Substitutions in a minibinder against a TIGR00725 family protein

The starting design is a helical minibinder of 83 residues, modelled against a surface of strands, loops and helices on a TIGR00725 family protein. Nothing here has been measured: every structure and every effect on binding is a model's prediction.

Target sequence: MAAPGSPAGHRRAIQIAVVGGGEPEAALLPVAEEVGRRLAEAGAIVVSGGLGGAMEASCRGARSAGGPTVGLLPSSDPSAANPFLDVVLPTGLGEARDALVARAGEVVIAIGGGYGTLAEVALALKAGTPVVGLDTWEIDRRGLTADPVERADSAAEAVSRALELAGRGSAGR

Starting binder sequence: MSDRELLEMSDAEFIEYEFDQAEESKRDRLRRAGYDEAAIEREMRGLRRLRAMFRRGGVDQKQESLMYIVLKFRRAQAAEEAQ

Predicted structure:
């Protein structure tokens, strides 16, 4: 255990947003769960849109390792929250809540997903937030030299990379 | 609690109020799901860790933590309704 007051030891809680579809392919549910578990094991706060599917699976994984989990729901009614959230934040913003999810994390881990996940990825990238992708959108357009989404081939790799990126300090946010 | 009372709280008071509400809410959800009190206390570990993290960091206006974001929105809503 580190001594209090270490000069480099200001341990800030790392917040990682995990985004993914409400109806993901079945093979991605264990991946999302492992991502959540590994993040919680590393002491990170898992931030989620708080609904079902990949969101629920990642919260379930985090809870299995002792949390913590925070969900930002689109409605003002908390009843749609998945059962694995420690804190339920009913924003009432509908789809606009995606921007809050994308900004709440020092890094976003995107797992599969449809256009809602793509929107969260784009919002994160616009804000300068790194995105690590697992079986998710590849981004290309004319003039782009590389896909801005960092690729991972496993939950372990995605979490390791996300924590490394968060550790560099996103001071410009 | 009324919208006006929420407007009058300090940031620290509001964060503590929000965590009190979150704890009560999670305990209620677990009781309705059939958890006994010992199981409920085990399930509260994540929320207590989160609360401890906020207490150590205080209300840091330079970081946009999730609770601080909600604080801004709830206070803005309360101010709008009071007009």
């Amino acid at each position: 255990m580190a001594a209090p007051g270490s000069p480099a030891g200001h341990r800030r809680a790392i917040q990682i947003a995990v985004v993914g579809g409400g109806e993901p392919e079945a093979a991605l549910l264990p991946v999302a769960e492992e991502v959540g578990r590994r993040l919680a094991e590393a002491g990170a706060i898992v931030v989620s849109g708080g609904l079902g599917g990949a969101m629920e699976a990642s919260c379930r994984g985090a809870r299995s390792a002792g949390g913590p989990t925070v969900g930002l729901l689109p409605s003002s009614d908390p009843s749609a929250a998945n059962p694995f959230l420690d804190v339920v934040l009913p924003t009432g913003l509908g789809e606009a809540r995606d921007a809050l999810v994308a900004r709440a994390g020092e890094v976003v881990i995107a797992i599969g997903g449809g256009y809602g996940t793509l929107a969260e990825v784009a919002l994160a990238l616009k804000a300068g937030t790194p995105v690590v992708g697992l079986d998710t959108w590849e981004i290309d357009r004319r003039g782009l030299t590389a896909d801005p989404v960092e690729r991972a081939d496993s939950a372990a790799e995605a979490v390791s990379r996300a924590l490394e990126l968060a550790g560099r300090g996103s001071a410009g946010r | 609690m009324s919208d006006r009372e929420l407007l009058e709280m300090s940031d620290a008071e509001f964060i503590e109020y929000e965590f009190d509400q979150a704890e009560e809410s999670k305990r209620d959800r677990l009781r309705r799901a059939g958890y006994d009190e010992a199981a409920i206390e085990r399930e509260m570990r994540g929320l207590r860790r989160l609360r401890a993290m906020f207490r150590r960091g205080g209300v840091d206006q330079k970081q946009e933590s999730l609770m601080y974001i909600v604080l801004k929105f709830r206070r803005a809503q309360a101010a709008e309704e009071a007009q």

Helix 3 of the binder lays L50 and M53 on a hydrophobic patch around target I45 and P68, while binder G46 and R49 hydrogen-bond to the backbone of the target's G66–G67 loop. Binder E43 pairs with target R63, and binder L47 rests against target D86. From helix 2, K26 forms a salt bridge with the same aspartate, and R29 hydrogen-bonds to the backbone of target L85. Helix 4 sets L66 against target A104 and V70 against target L89. Each mutant is made from and compared with the reference, the best design up to that point, which at first is the starting design. Substitutions always refer to the binder.

1. For this binder, L50G, M53R and I69L together are predicted to hinder binding severely. In the reference, L50 and M53 share target I45 and P68, with L50 also reaching target V87 and M53 target A13, while I69 has no consistent partner. The mutant cannot be placed reliably on the target. Removing one nonpolar side chain and putting a charge on its neighbour probably spoils the cover over this patch, although the three effects cannot be separated. None is kept.

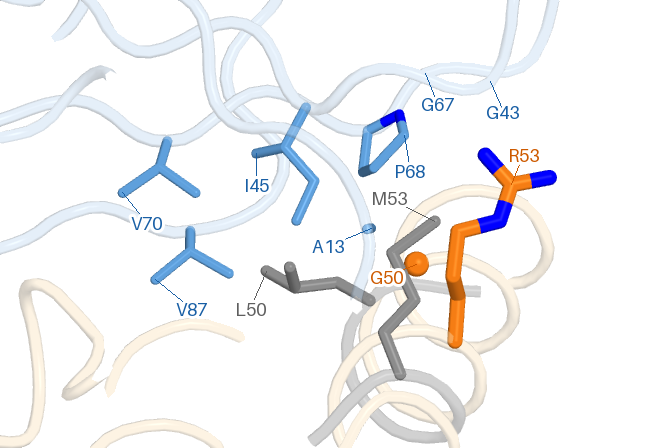
L50G and M53R near target A13, I45, P68 and V87, with old side chains in gray, new ones in orange and target residues in blue. Throughout, dashed lines are the polar contacts of just the one model drawn; the text follows the consensus of the predictions, so the two can differ.

2. The predicted affinity of the Y35R mutant, set against the reference, comes out behind. Y35 lies in a binder loop and only grazes target R63. With arginine there, the model finds no dependable binding arrangement. Repulsion between two nearby positive charges is a plausible cause, and the tyrosine stays.

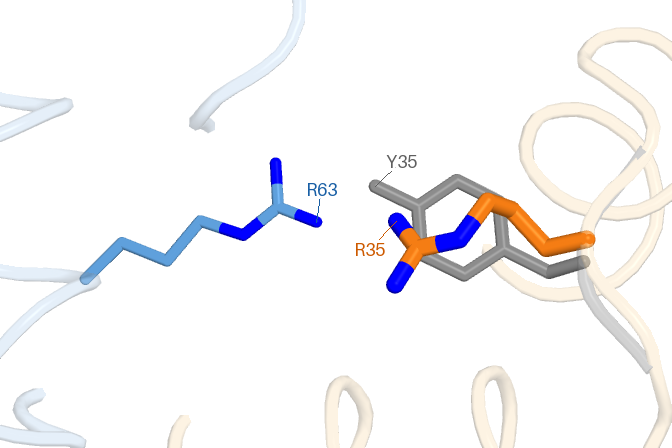
Y35R beside target R63.

3. R29Q yields a binder expected to grip the target far less firmly than the reference. R29, in helix 2, donates a hydrogen bond to the backbone of target L85, and the mutant's position on the target is uncertain. Glutamine can also donate hydrogen bonds, but it is shorter and neutral, so it may fail to reach that backbone. The reference is unchanged.

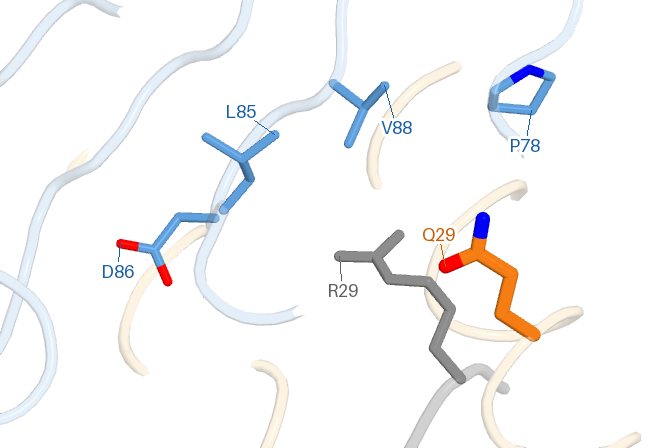
R29Q with target P78, L85, D86 and V88.

4. For this binder, A22L is computed to hinder binding. A22, also in helix 2, makes only glancing contact with target V87. A larger nonpolar group could in principle extend that contact, but no well-defined complex emerges. The space may be too tight for leucine, and alanine is retained.

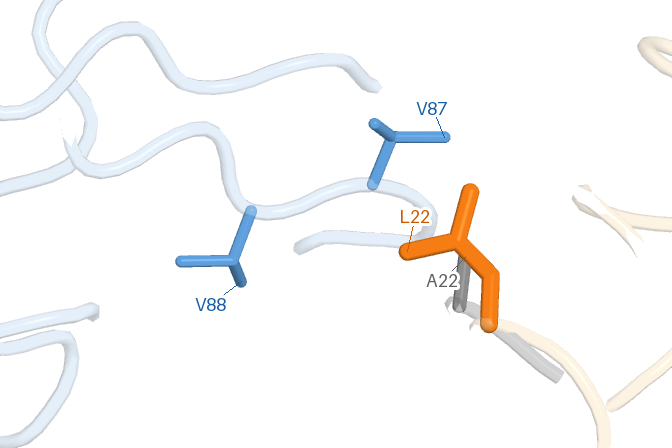
A22L next to target V87 and V88.

5. In modelled affinity, the Q63I mutant falls behind the reference. Binder Q63 sits in the loop before helix 4 without a persistent target contact, and the mutant has no trustworthy placement. The contacts therefore do not explain the loss. Glutamine stays.

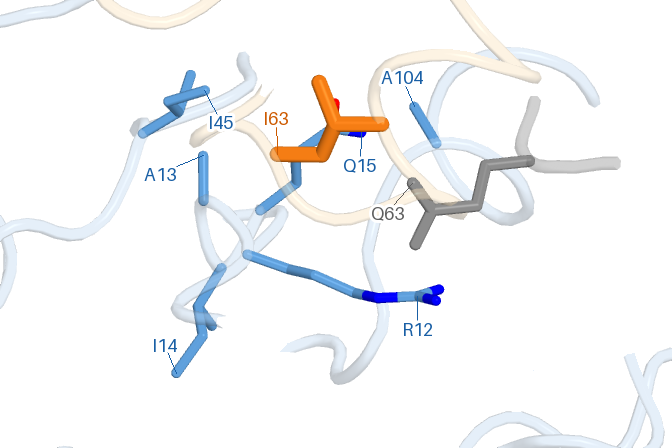
Q63I, laid onto the earlier design's pose, with target R12, A13, Q15 and A104.

6. R49W yields a binder predicted to hold the target less firmly than the reference. R49, in helix 3, hydrogen-bonds to the backbone of target G66 and G67, whereas the tryptophan mutant does not settle into a clear binding mode. A bulky, rigid ring may fit poorly against this loop, quite apart from any lost hydrogen bonds. The substitution is dropped.

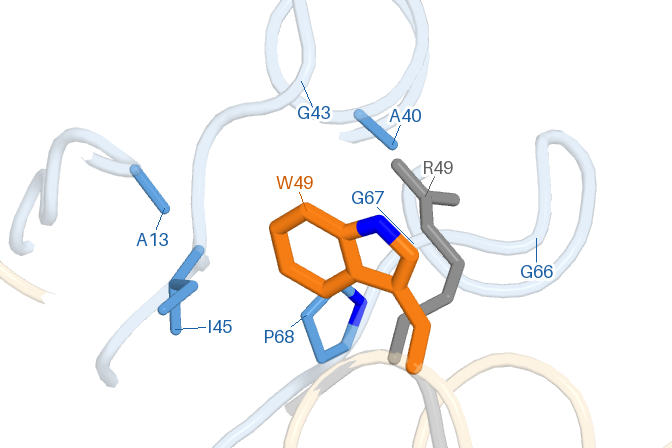
R49W near target I45, G66, G67 and P68.

7. For this binder, R29G is expected to hinder binding. Glycine removes the side chain that reaches the backbone of target L85, and it tends to destabilize helices. The mutant's contacts cannot be assigned with confidence. Losses with both glutamine and glycine suggest that arginine's length and charge matter here, though they leave unexplained why glutamine fares worse. R29 remains.

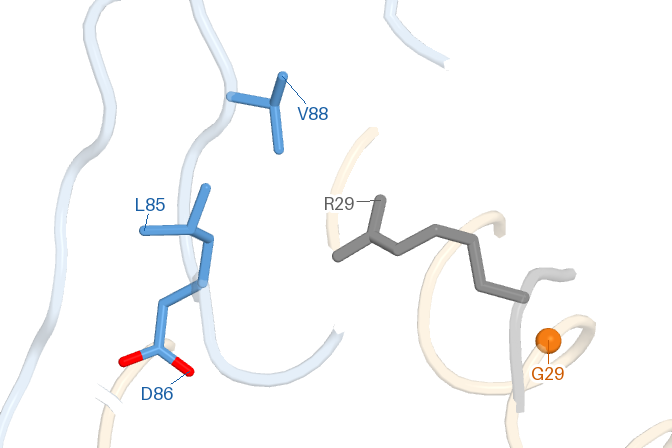
R29G with target L85, D86 and V88.

8. The computed affinity of the I69M mutant comes out about even with the reference. I69, in helix 4, has no lasting contact, while methionine reaches target L100. Elsewhere, binder E43, L50 and M53 lose their close contacts with target R63, V87 and P68, respectively. The gain on helix 4 may be cancelled by the losses on helix 3, and the reference keeps I69.

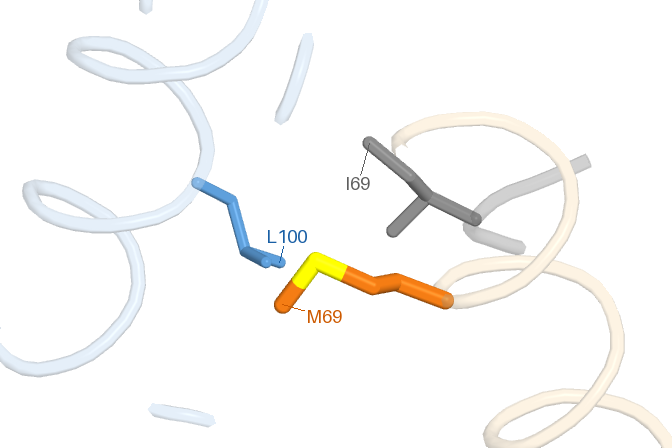
I69M beside target L100.

9. K26R yields a binder modelled to grip the target less firmly than the reference. K26 lies against target D86 and forms a salt bridge with it. Arginine preserves the charge, yet the mutant cannot be positioned reliably. This suggests that shape matters too, with lysine's compact amine suiting the site better than a broad guanidinium group. Lysine is retained.

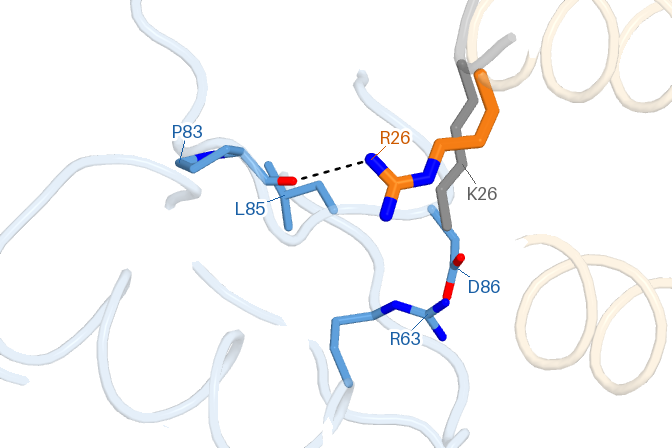
K26R among target R63, P83, L85 and D86.

10. For this binder, G46E is predicted to hinder binding greatly. G46 brings helix 3 close enough to target G66 for a hydrogen bond between the two backbones, and the mutant gives no convincing complex. A long, charged side chain is probably hard to accommodate at so close an approach, particularly with the acidic target D86 nearby. The reference stands.

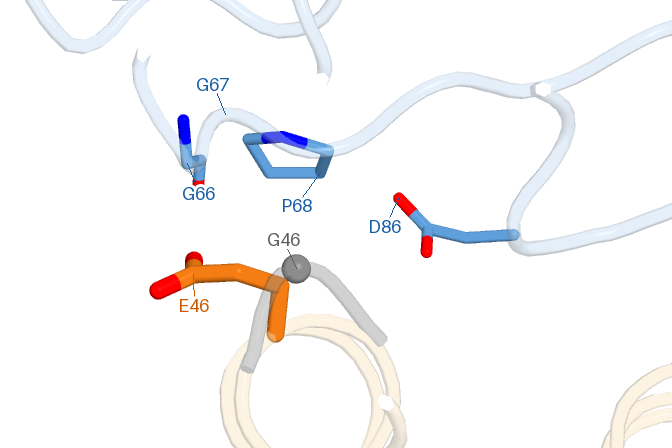
G46E with target G66, G67, P68 and D86.

11. The predicted affinity of the G46P mutant, set against the reference, comes out ahead. Proline has no amide hydrogen to donate, and the backbone hydrogen bond gives way to direct packing against target G66. The binder shifts, bringing its F73 onto target L93, while its E43 and L50 lose close contact with target R63 and V87, respectively. A compact, uncharged ring seems to suit this spot where glutamate does not, though the benefit may also come from the new seating. G46P is carried forward.

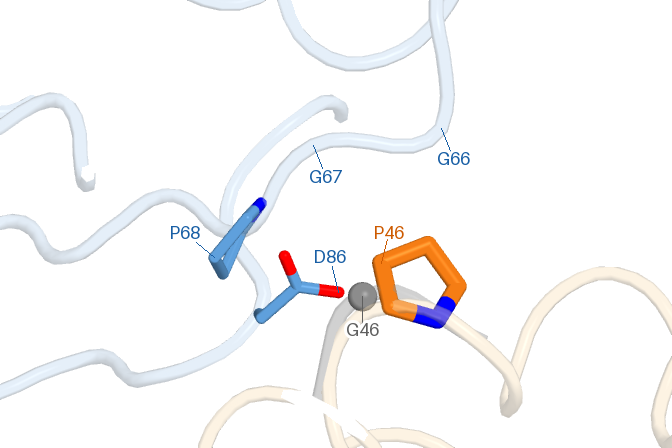
G46P with target G66, G67, P68 and D86.

12. G58E yields a binder expected to grip the target more firmly than the reference. G58, in the loop after helix 3, has no regular partner. Glutamate lies along target R11 and forms a salt bridge with it, while its backbone hydrogen-bonds to that of target A13. The gain probably comes from fastening a previously unengaged loop to a basic stretch of the target. G58E joins G46P in the reference.

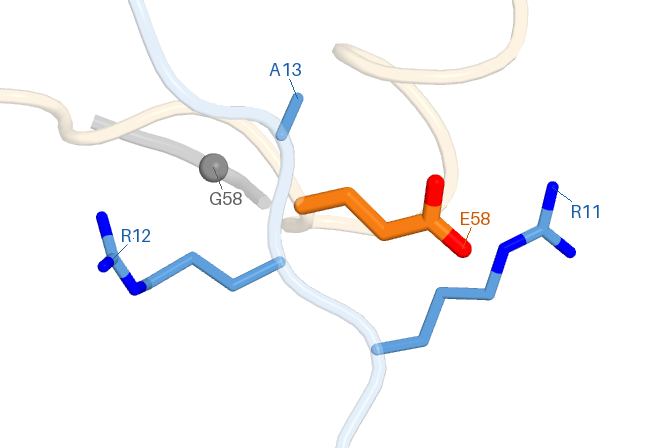
G58E, with the old binder laid onto the new pose, beside target R11, R12 and A13.

13. For this binder, L66A is computed to help binding. In the current reference, L66 of helix 4 touches target V47, V70, L72 and A104, of which alanine keeps only V70 and L72. Binder L47 also loses contact with target V87, but an unfavourable approach between binder R56 and target R11 disappears. Since packing contacts are lost, the benefit may lie in easier seating of the helix or in relief of that repulsion. L66A is carried forward.

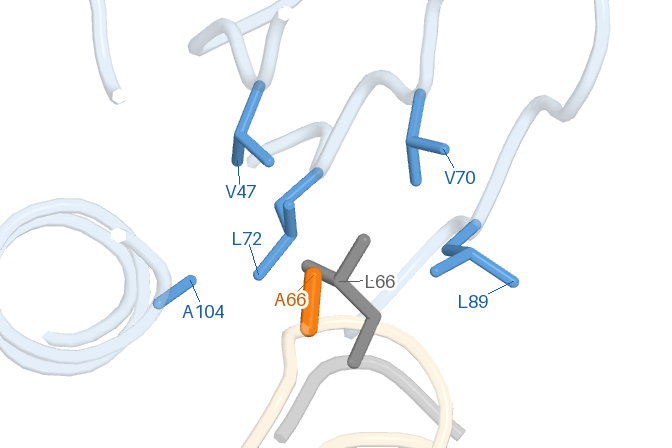
L66A among target V47, V70, L72, L89 and A104.

14. In modelled affinity, the L50W mutant comes out far behind the reference. Tryptophan keeps leucine's contacts with target I45 and P68 and adds target V70 and V87. However, binder K26, M53 and M67 lose their packing against target D86, I45 and L89, respectively. The large ring appears to act as a wedge, gaining contacts locally while loosening them across three helices. Leucine stays.

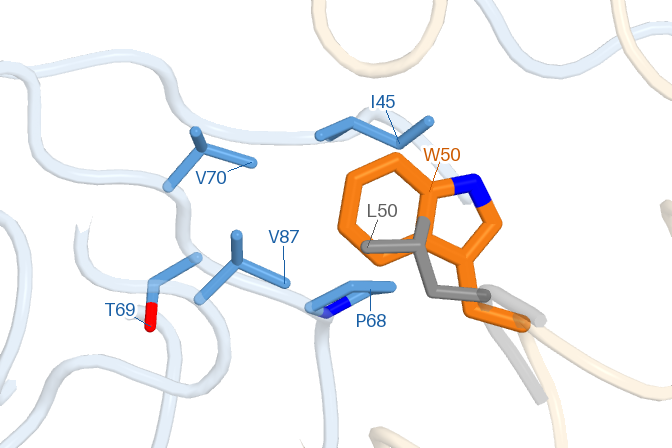
L50W with target I45, P68, V70 and V87.

15. E64D, I69L and F73Q together yield a binder predicted to hold the target more firmly than the reference. In the loop before helix 4, the shorter D64 keeps the salt bridge to target R103 and now also nestles against it. L69 meets target L100, R103 and A104, as I69 does in the reference. Q73 touches target L93, whereas F73 by this stage has no stable contact. A closer fit along helix 4 is a reasonable reading, but no single substitution can be credited. All three are kept.

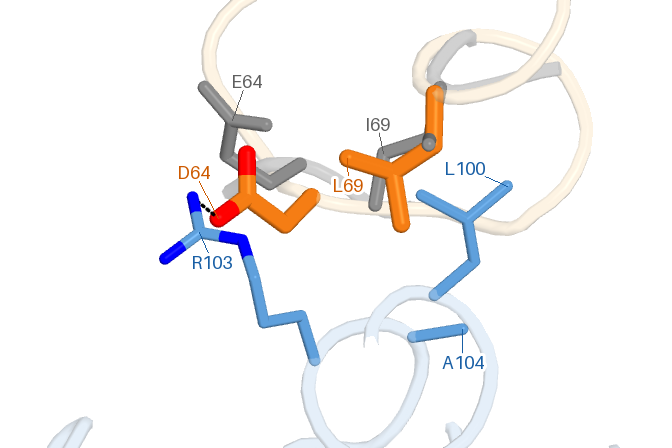
E64D and I69L with target L100, R103 and A104.

16. For this binder, R49E is predicted to be roughly binding-neutral. R49 hydrogen-bonds to the backbone of target G66, while glutamate finds no steady partner, and the bond between binder Q63 and target E106 is also lost. These bonds apparently contribute little in this setting, which fits the idea that bulk is the difficulty with R49W, although that mutant has an earlier reference. R49 is retained.

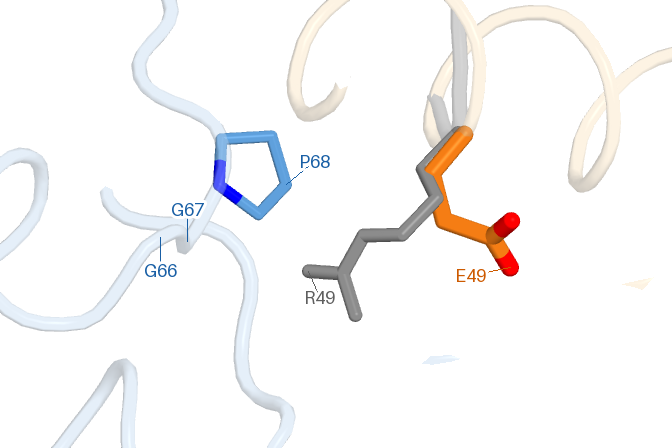
R49E beside target G66, G67 and P68.

The best design overall is mutant 15, which carries G46P, G58E, E64D, L66A, I69L and F73Q. Its predicted binding is far better than that of the starting design, and its interface is modelled with confidence.

Final binder sequence: MSDRELLEMSDAEFIEYEFDQAEESKRDRLRRAGYDEAAIEREMRPLRRLRAMFRRGEVDQKQDSAMYLVLKQRRAQAAEEAQ

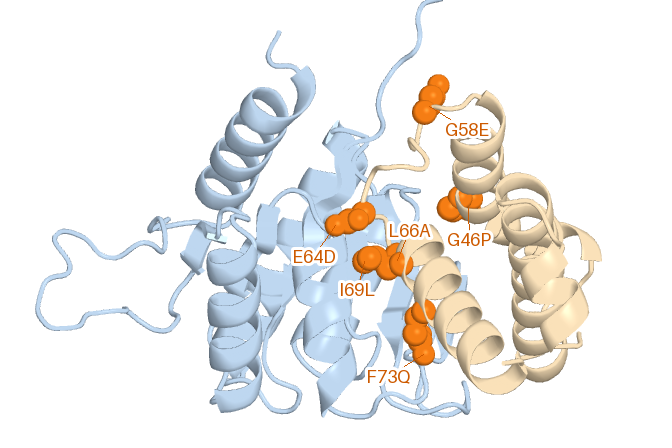
The whole final complex, with the target in pale blue, the binder in pale orange and the side chains that differ from the start as orange spheres.

Against this target, the predictions favour a nonpolar centre built from modestly sized side chains. Binder L50 and M53 cover the patch around target I45, and binder P46 rests against target G66. On helix 4, a small alanine at position 66 faces target L72, M67 and V70 meet target L89, and L69 lies against the target helix bearing L100, R103 and A104.

Around that centre, they favour polar residues matched to their partners in charge and reach: binder K26 for target D86, binder R29 for the backbone of target L85, and acidic loop residues at binder positions 58 and 64 beside target R11 and R103. Support for D64, L69 and Q73 applies only to the three as a group, and binder position 49 accepts either arginine or glutamate.

The predictions argue against added bulk at binder positions 22, 49 and 50, glutamate at 46, arginine at 35 and isoleucine at 63. They also disfavour shortening R29, exchanging K26 even for arginine, and, on the evidence of a combined mutant, giving up the nonpolar pair at 50 and 53. A side chain that lets the whole binder sit well appears to count for more than one that simply touches more of the target.